Student: The target is an HNH endonuclease signature motif containing protein from Brevibacillus brevis.

Target sequence: MTPYFGKTPAGGSLTVFAPDKILLNRKAFGYPYYKDPISQQIMPEPETTTWTKVHKDYRVPWTEKERSAYKDWYRKQYKTNFDFLGYDIHHIRPRAYGGSNDPKNLIPIPRDFHKSTVSPWFTGYGAGDNPCTDEETE

Starting minibinder: MSEEEAREFLRRNYSMLYDLYRHYYYLYSSSPYSSSSYSFFSSLSSSTLRDLARELYKLFKEAKKEEGKVPGKEVFKIILKYVEEERRRRQ

Backbone model:
Amino acid sequence: MTPYFGKTPAGGSLTVFAPDKILLNRKAFGYPYYKDPISQQIMPEPETTTWTKVHKDYRVPWTEKERSAYKDWYRKQYKTNFDFLGYDIHHIRPRAYGGSNDPKNLIPIPRDFHKSTVSPWFTGYGAGDNPCTDEETE
Amino acid sequence: MSEEEAREFLRRNYSMLYDLYRHYYYLYSSSPYSSSSYSFFSSLSSSTLRDLARELYKLFKEAKKEEGKVPGKEVFKIILKYVEEERRRRQ
Repeated sequence: MTPYFGKTPAGGSLTVFAPDKILLNRKAFGYPYYKDPISQQIMPEPETTTWTKVHKDYRVPWTEKERSAYKDWYRKQYKTNFDFLGYDIHHIRPRAYGGSNDPKNLIPIPRDFHKSTVSPWFTGYGAGDNPCTDEETE
Repeated sequence: MSEEEAREFLRRNYSMLYDLYRHYYYLYSSSPYSSSSYSFFSSLSSSTLRDLARELYKLFKEAKKEEGKVPGKEVFKIILKYVEEERRRRQ
């Protein structure tokens, strides 16, 4: 049986960025490049393999307050009434690696794409063990 | 590589591989009769998908040993090879 490979719901643009070179994680999976069709923002690959994990207590808070502020900023910035239904607000540099809530570090992506592809790619991030983190299986 | 491993490899990379193939196909192909390019993964047999996954995985593993990046054009050439082999089989 040929597997059915679903498409990302909101990434339905046929002009999704196709890079000259594809960044691979430690498991040899290609980075899931993505372009937000509203903002034209590209979800860039990590610029280095050396981001270190940050202790939970030092990660930026990410609550409904922060989410609402970003949604309001996004709608004003891009002159849209986008309601984010079915989307997650993804940290391009994840909070676990010290990513901030600066809007430049945030991008809306389809929720299924986030869970099935983007988050799993980061489980293979990095070049080796990091002395700031000891819980690779969490 | 087992069939299960091949399916997981393709599943994890599907969006990137699909978009990459479409981009290079439009760049290098001027053929108006190539309508099958829009759904090529869904039209490939299980054995072809397995063989494609194995060859791409080998390329990706070799790239990981050097700089951790693989040229998109090389990925395209491999995908196109298997698509054209499948097309020839149908004739």

All structures and binding effects here are computed, not measured.

If we make L10Q + V70P in the binder, do we lose affinity?

Tutor: Yes, predicted affinity falls sharply, and no reliable pose emerges. Binder L10, in helix 1, only grazes target F5, but V70, in the short strand, rests against target I22 and pairs with its backbone. Proline lacks the amide hydrogen such pairing often needs, which may explain the loss, though L10Q could contribute.

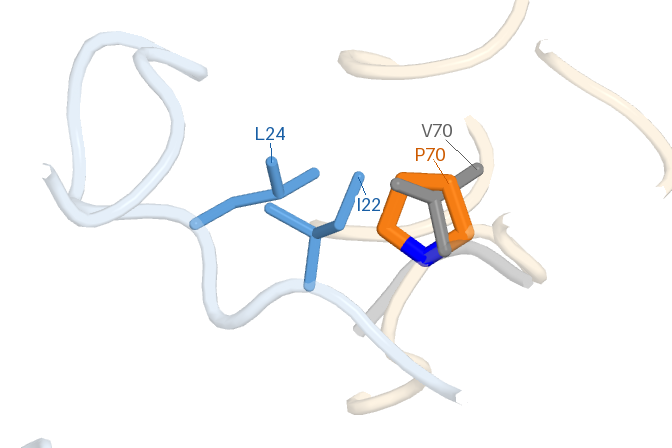
V70P overlaid on the earlier pose near target I22 and L24, with the old side chain gray, the new one orange and target residues blue. Throughout, dashed lines are the polar contacts of just the one model drawn; the text follows the consensus of the predictions, so the two can differ.

Student: Is the R11H variant a weaker or stronger partner for the target?

Tutor: Weaker, the prediction suggests. In helix 1, R11 brushes target F5 and S116, while histidine just reaches target M1. The binder shifts, separating its R12 from target P120 and its Y14 from target F5. The longer arginine may help position this helix.

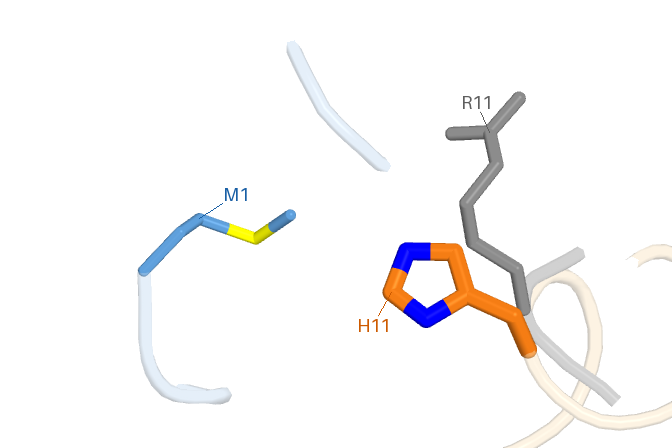
R11H near target M1, with the old binder overlaid on the new pose.

Student: Does F9M + N13K give the target a stronger partner than the best design so far?

Tutor: No, a much weaker one is predicted, with no dependable pose. In helix 1, F9 lies against target F29, and N13 hydrogen-bonds to the backbone of target G30. Losing either the aromatic ring or the compact amide could be responsible.

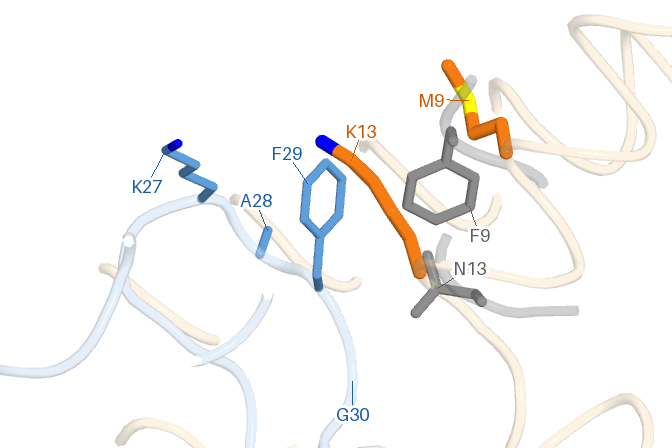
F9M + N13K overlaid on the earlier pose near target F29 and G30.

Student: Do we lose affinity with E67W?

Tutor: Yes, computed affinity falls, and the binder's placement becomes uncertain. E67, in helix 2, forms a salt bridge with target K21. Tryptophan is bulky and uncharged, so the missing charge pair is a plausible cause.

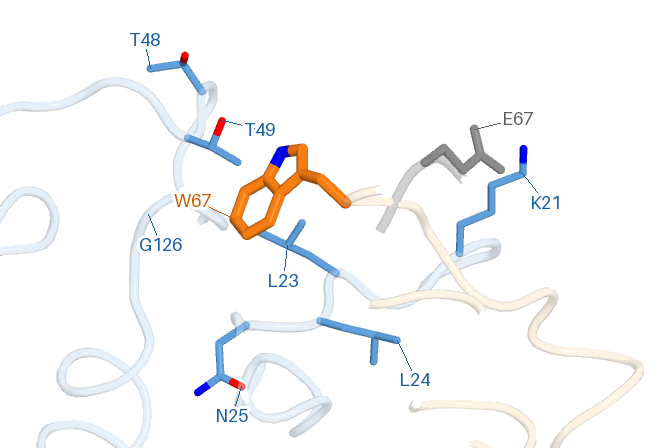
E67W overlaid on the earlier pose near target K21, L23 and L24.

Student: Is Y24R + V75M a weaker or stronger partner?

Tutor: Far weaker in the prediction, without a convincing pose. Binder Y24, in helix 1, only skims target P19 and D20, and V75, in helix 3, skims target I22. Such light contacts don't explain so large a loss.

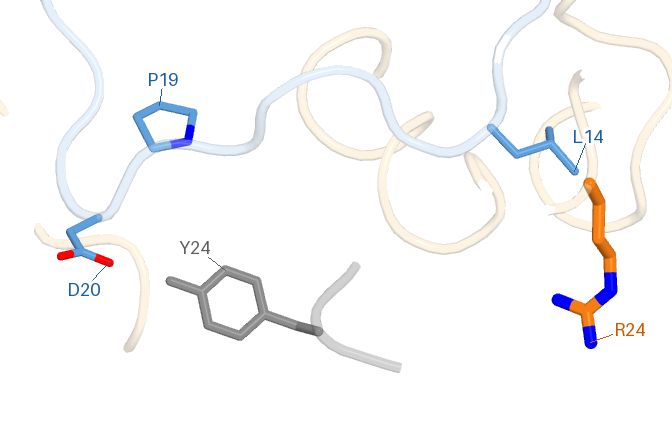
Y24R overlaid on the earlier pose near target L14, P19 and D20.

Student: Does A63M + V70H make a stronger partner than the best design so far?

Tutor: No, a weaker one is expected. Position 63, in helix 2, grazes target L24 either way. Histidine at 70 gives up valine's packing and backbone pairing with target I22, and only brushes target D20 and K21. The pose moves, breaking contacts from binder D19 to target V16, E67 to target K21, and G68 to the backbone of target L24. Valine probably suits this strand better, though neither mutation is isolated.

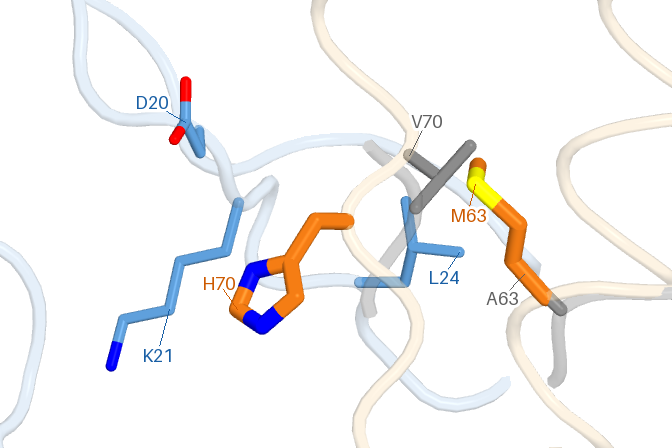
A63M + V70H near target D20, K21 and L24, with the old binder overlaid on the new pose.

Student: If we make N13A, does affinity drop?

Tutor: Yes, predicted affinity drops steeply, leaving no trustworthy pose. Alanine's side chain cannot replace asparagine's hydrogen bond to the backbone of target G30. As this mutation comes alone, that bond looks like an important anchor.

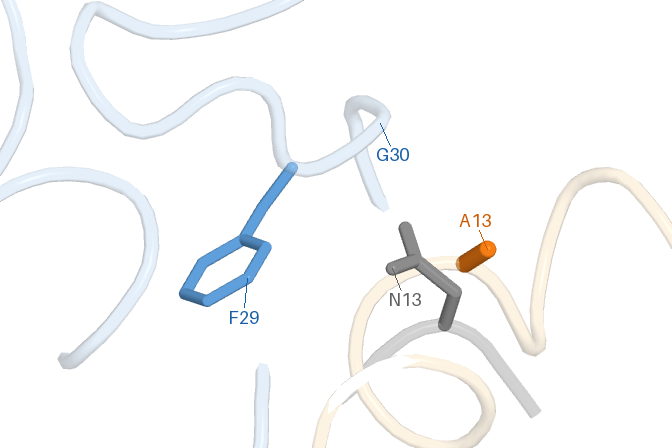
N13A overlaid on the earlier pose near target F29 and G30.

Student: Is N13P + K69H weaker or stronger?

Tutor: Much weaker, as modelled, and the pose is unresolved. Proline removes the same amide and may distort helix 1. In the strand, binder K69 lies along target K21, I22 and L23 and forms a salt bridge with target E45. Histidine is shorter and mostly neutral, so either mutation could hurt.

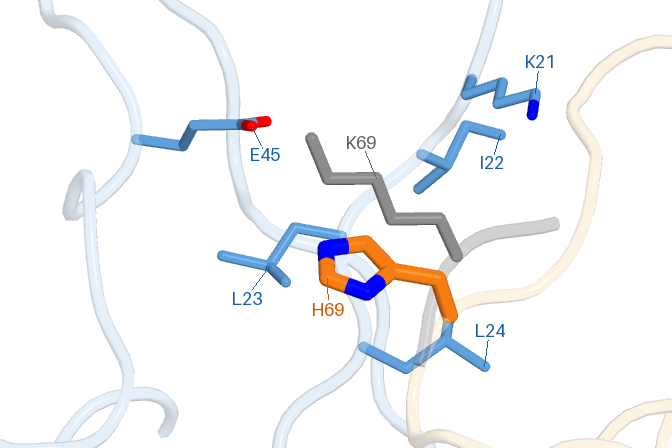
K69H overlaid on the earlier pose near target K21, I22, L23 and E45.

Student: Does D19A + I79M give the target a stronger partner?

Tutor: Yes, a stronger one is predicted, and it becomes the best design so far. Binder D19, in helix 1, sits against target V16, while alanine lightly touches target F17 and A18. Removing a charge beside these nonpolar residues may help. Position 79, in helix 3, has no lasting target contact before or after, but could act through the binder's fold.

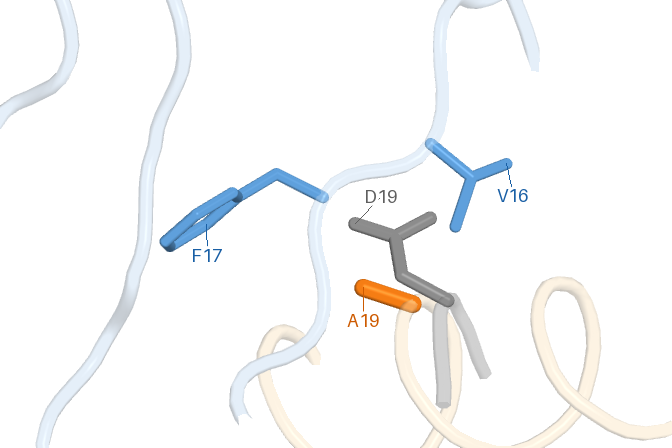
D19A near target V16 and F17.

Student: With that pair in place, do we lose affinity through E67L + V75P?

Tutor: Yes, computed affinity falls a long way, and no pose is well supported. Like tryptophan, leucine at 67 cannot form the salt bridge with target K21. V75 only grazes target I22, but proline there may also disrupt helix 3.

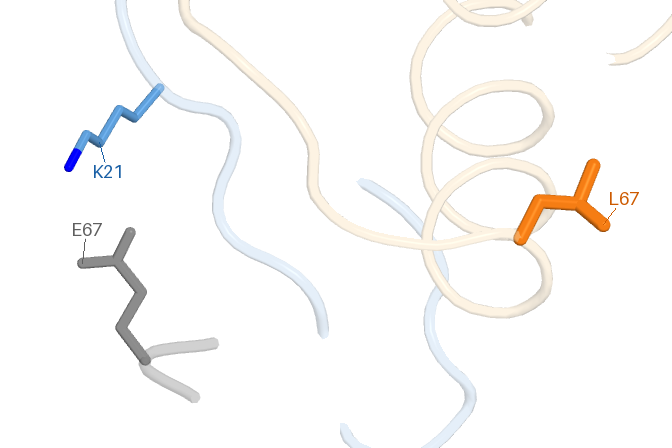
E67L overlaid on the earlier pose near target K21.

Student: Is M16I + G72S a weaker or stronger partner?

Tutor: Stronger, the prediction indicates, so both mutations are carried forward. In helix 1, M16 contacts target I22, whereas isoleucine also reaches target P19 and Y33. In helix 3, serine keeps glycine's backbone pairing with target D20 and adds hydrogen bonds to the backbone of target P19 and D20. Binder A19 also settles against target V16 and F17. Both the branched nonpolar side chain and the small hydroxyl seem well suited, and their effects can't be separated.

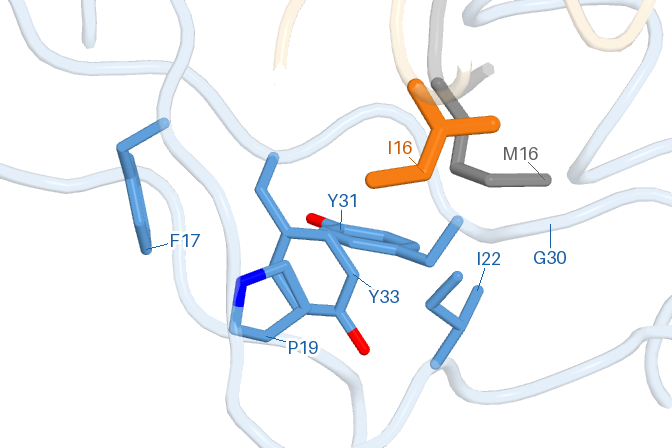
M16I near target P19, I22 and Y33.

Student: Does F9M + S72P make a stronger partner than this best design so far?

Tutor: No, a far weaker one is expected. Methionine at 9 loses steady contact with target F29. Proline at 72 touches target I22 but, having neither hydroxyl nor amide hydrogen, forfeits the bonds to target P19 and D20. The binder shifts, and its I16, A19 and L20 leave target P19, V16 and A18, respectively. Either mutation could drive this.

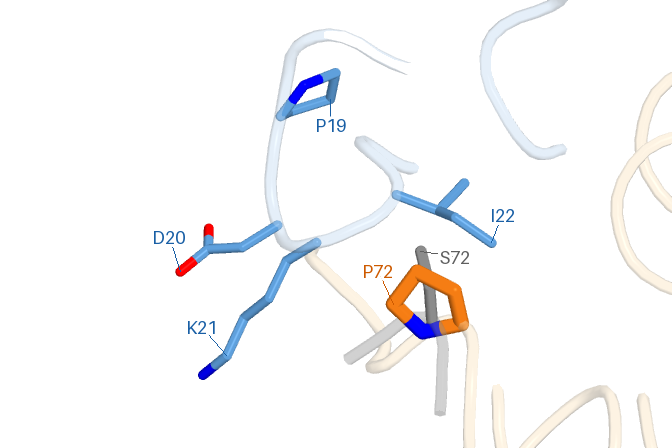
S72P near target P19, D20, K21 and I22.

Student: If we make H23T, do we lose affinity?

Tutor: No, we gain predicted affinity, and this becomes the best design so far. Histidine in helix 1 rests on target A18, while threonine makes no persistent contact. Binder I16 trades target P19 for G30, S72 gains packing against target I22, and S15 leaves target F113. The smaller residue may let its neighbours settle, but the contacts offer no clear explanation.

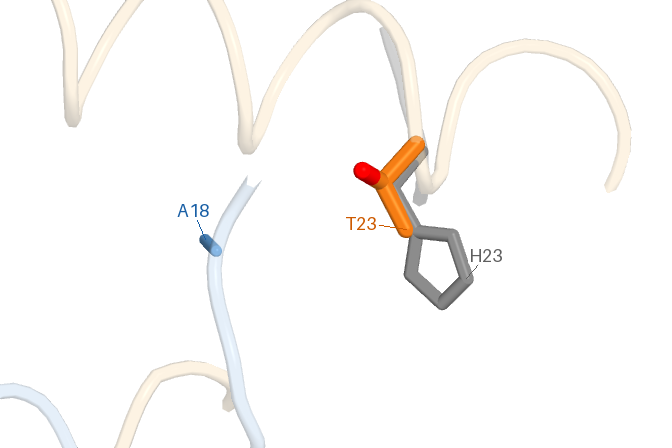
H23T near target A18.

Student: Is K64L + K69Y weaker or stronger?

Tutor: Far weaker in the prediction, with no credible pose. Binder K64, in helix 2, lies against target L24 and N25 and hydrogen-bonds to the backbone of L24. Leucine's side chain cannot make that bond, and tyrosine at 69 cannot keep the salt bridge with target E45. Either loss may matter.

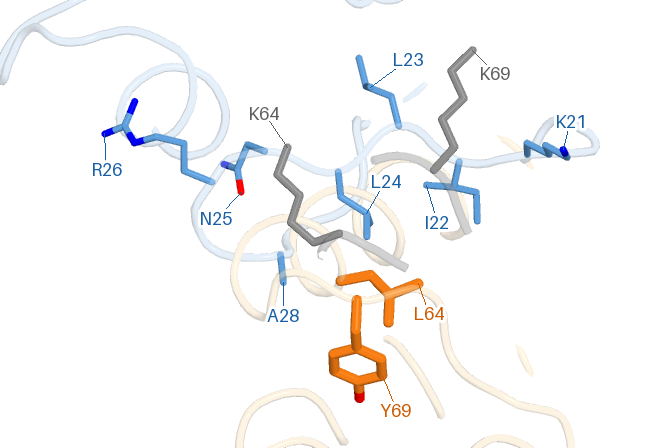
K64L + K69Y overlaid on the earlier pose near target K21, L23, L24 and N25.

Student: Does K69Y alone give a stronger partner than the best design so far?

Tutor: No, a much weaker one is computed, again without a reliable pose, so K64L isn't needed for a large loss. Lysine probably suits position 69 because its slender chain lies along target K21, I22 and L23 while its charge meets target E45. Neither tyrosine nor histidine offers that combination.

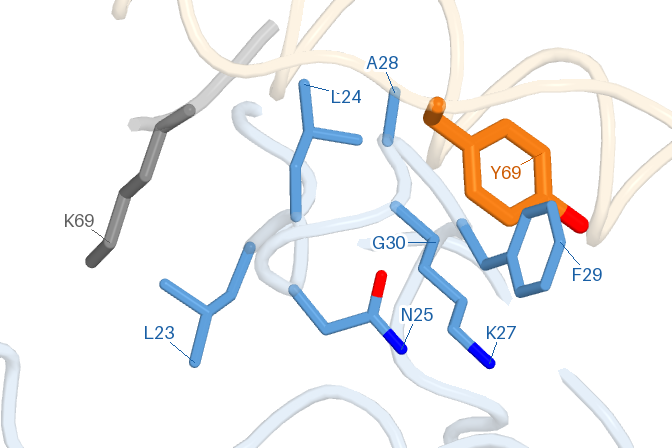
K69Y overlaid on the earlier pose near target L23, L24 and N25.

Student: Do we lose affinity with Y14A + K64L?

Tutor: Yes, modelled affinity falls sharply, and the pose is in doubt. Alanine removes the helix 1 ring that rests on target P3, and leucine removes the side-chain hydrogen bond to target L24. Neither mutation appears alone, so their shares are unknown.

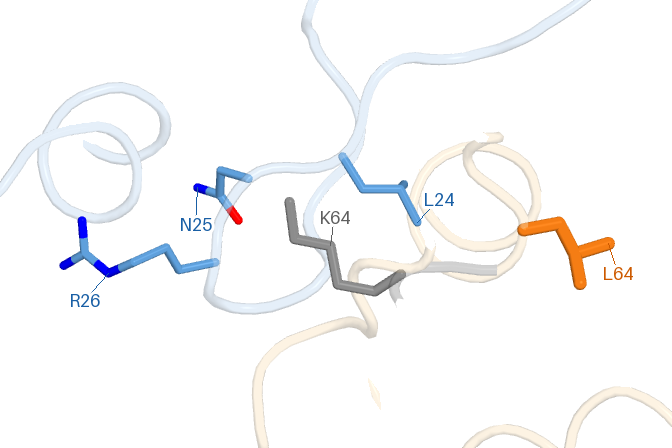
K64L overlaid on the earlier pose near target L24, N25 and R26.

Student: Is F9Y a weaker or stronger partner?

Tutor: Apparently neither: predicted affinity is about the same, so F9 stays. Tyrosine keeps a ring against target F29 and adds a hydrogen bond to the backbone of target A28. That gain may be offset elsewhere, as binder R12 loses its bond to target S116, Y14 leaves target P3, and I16 leaves target G30.

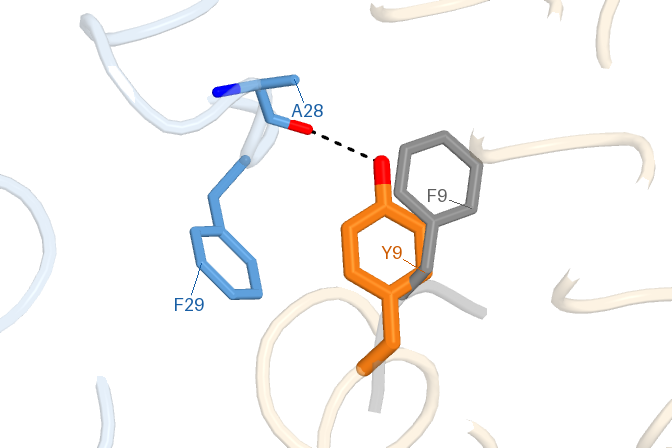
F9Y near target A28 and F29.

Student: Which design is best overall?

Tutor: The one carrying M16I + D19A + H23T + G72S + I79M. It is predicted to bind far better than the start, with a confidently modelled interface.

Final sequence: MSEEEAREFLRRNYSILYALYRTYYYLYSSSPYSSSSYSFFSSLSSSTLRDLARELYKLFKEAKKEEGKVPSKEVFKIMLKYVEEERRRRQ

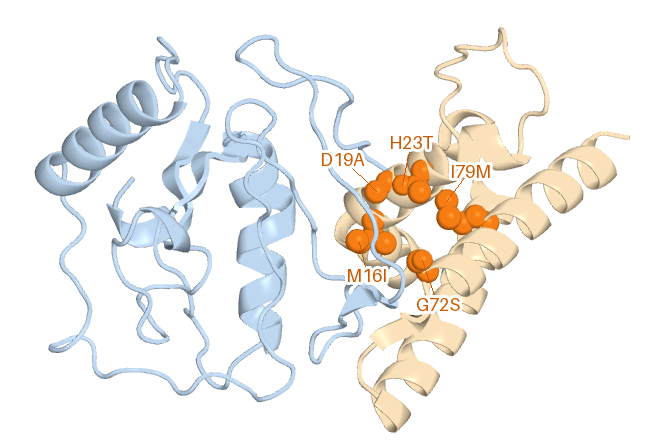
The whole final complex, with the target pale blue, the binder pale orange, and side chains that differ from the start as orange spheres.

Student: What does this target want from a binder?

Tutor: The predictions favor backbone pairing with target D20, I22 and L24, supplied by binder S72, V70 and G68. Around it, they favor glutamate at 67 for target K21 and lysine at 69 for target E45, with F60 and K64 covering target L24.

In helix 1, they favor an aromatic ring at 9 for target F29, asparagine at 13 for the backbone of target G30, and arginine over histidine at 11. The best design also places R12 against target S116 and P120, and Y14 against target P3. Threonine beats histidine at 23. Branched, nonpolar I16 against target I22 and Y33, small A19 beside target V16 and F17, and hydroxyl-bearing S72 are favored too, though each arrives with another mutation.

The predictions argue against removing the amide at 13 or replacing the charges at 67 and 69 with bulky neutral residues. With less certainty, they also discourage proline in the strand or the contacting helices.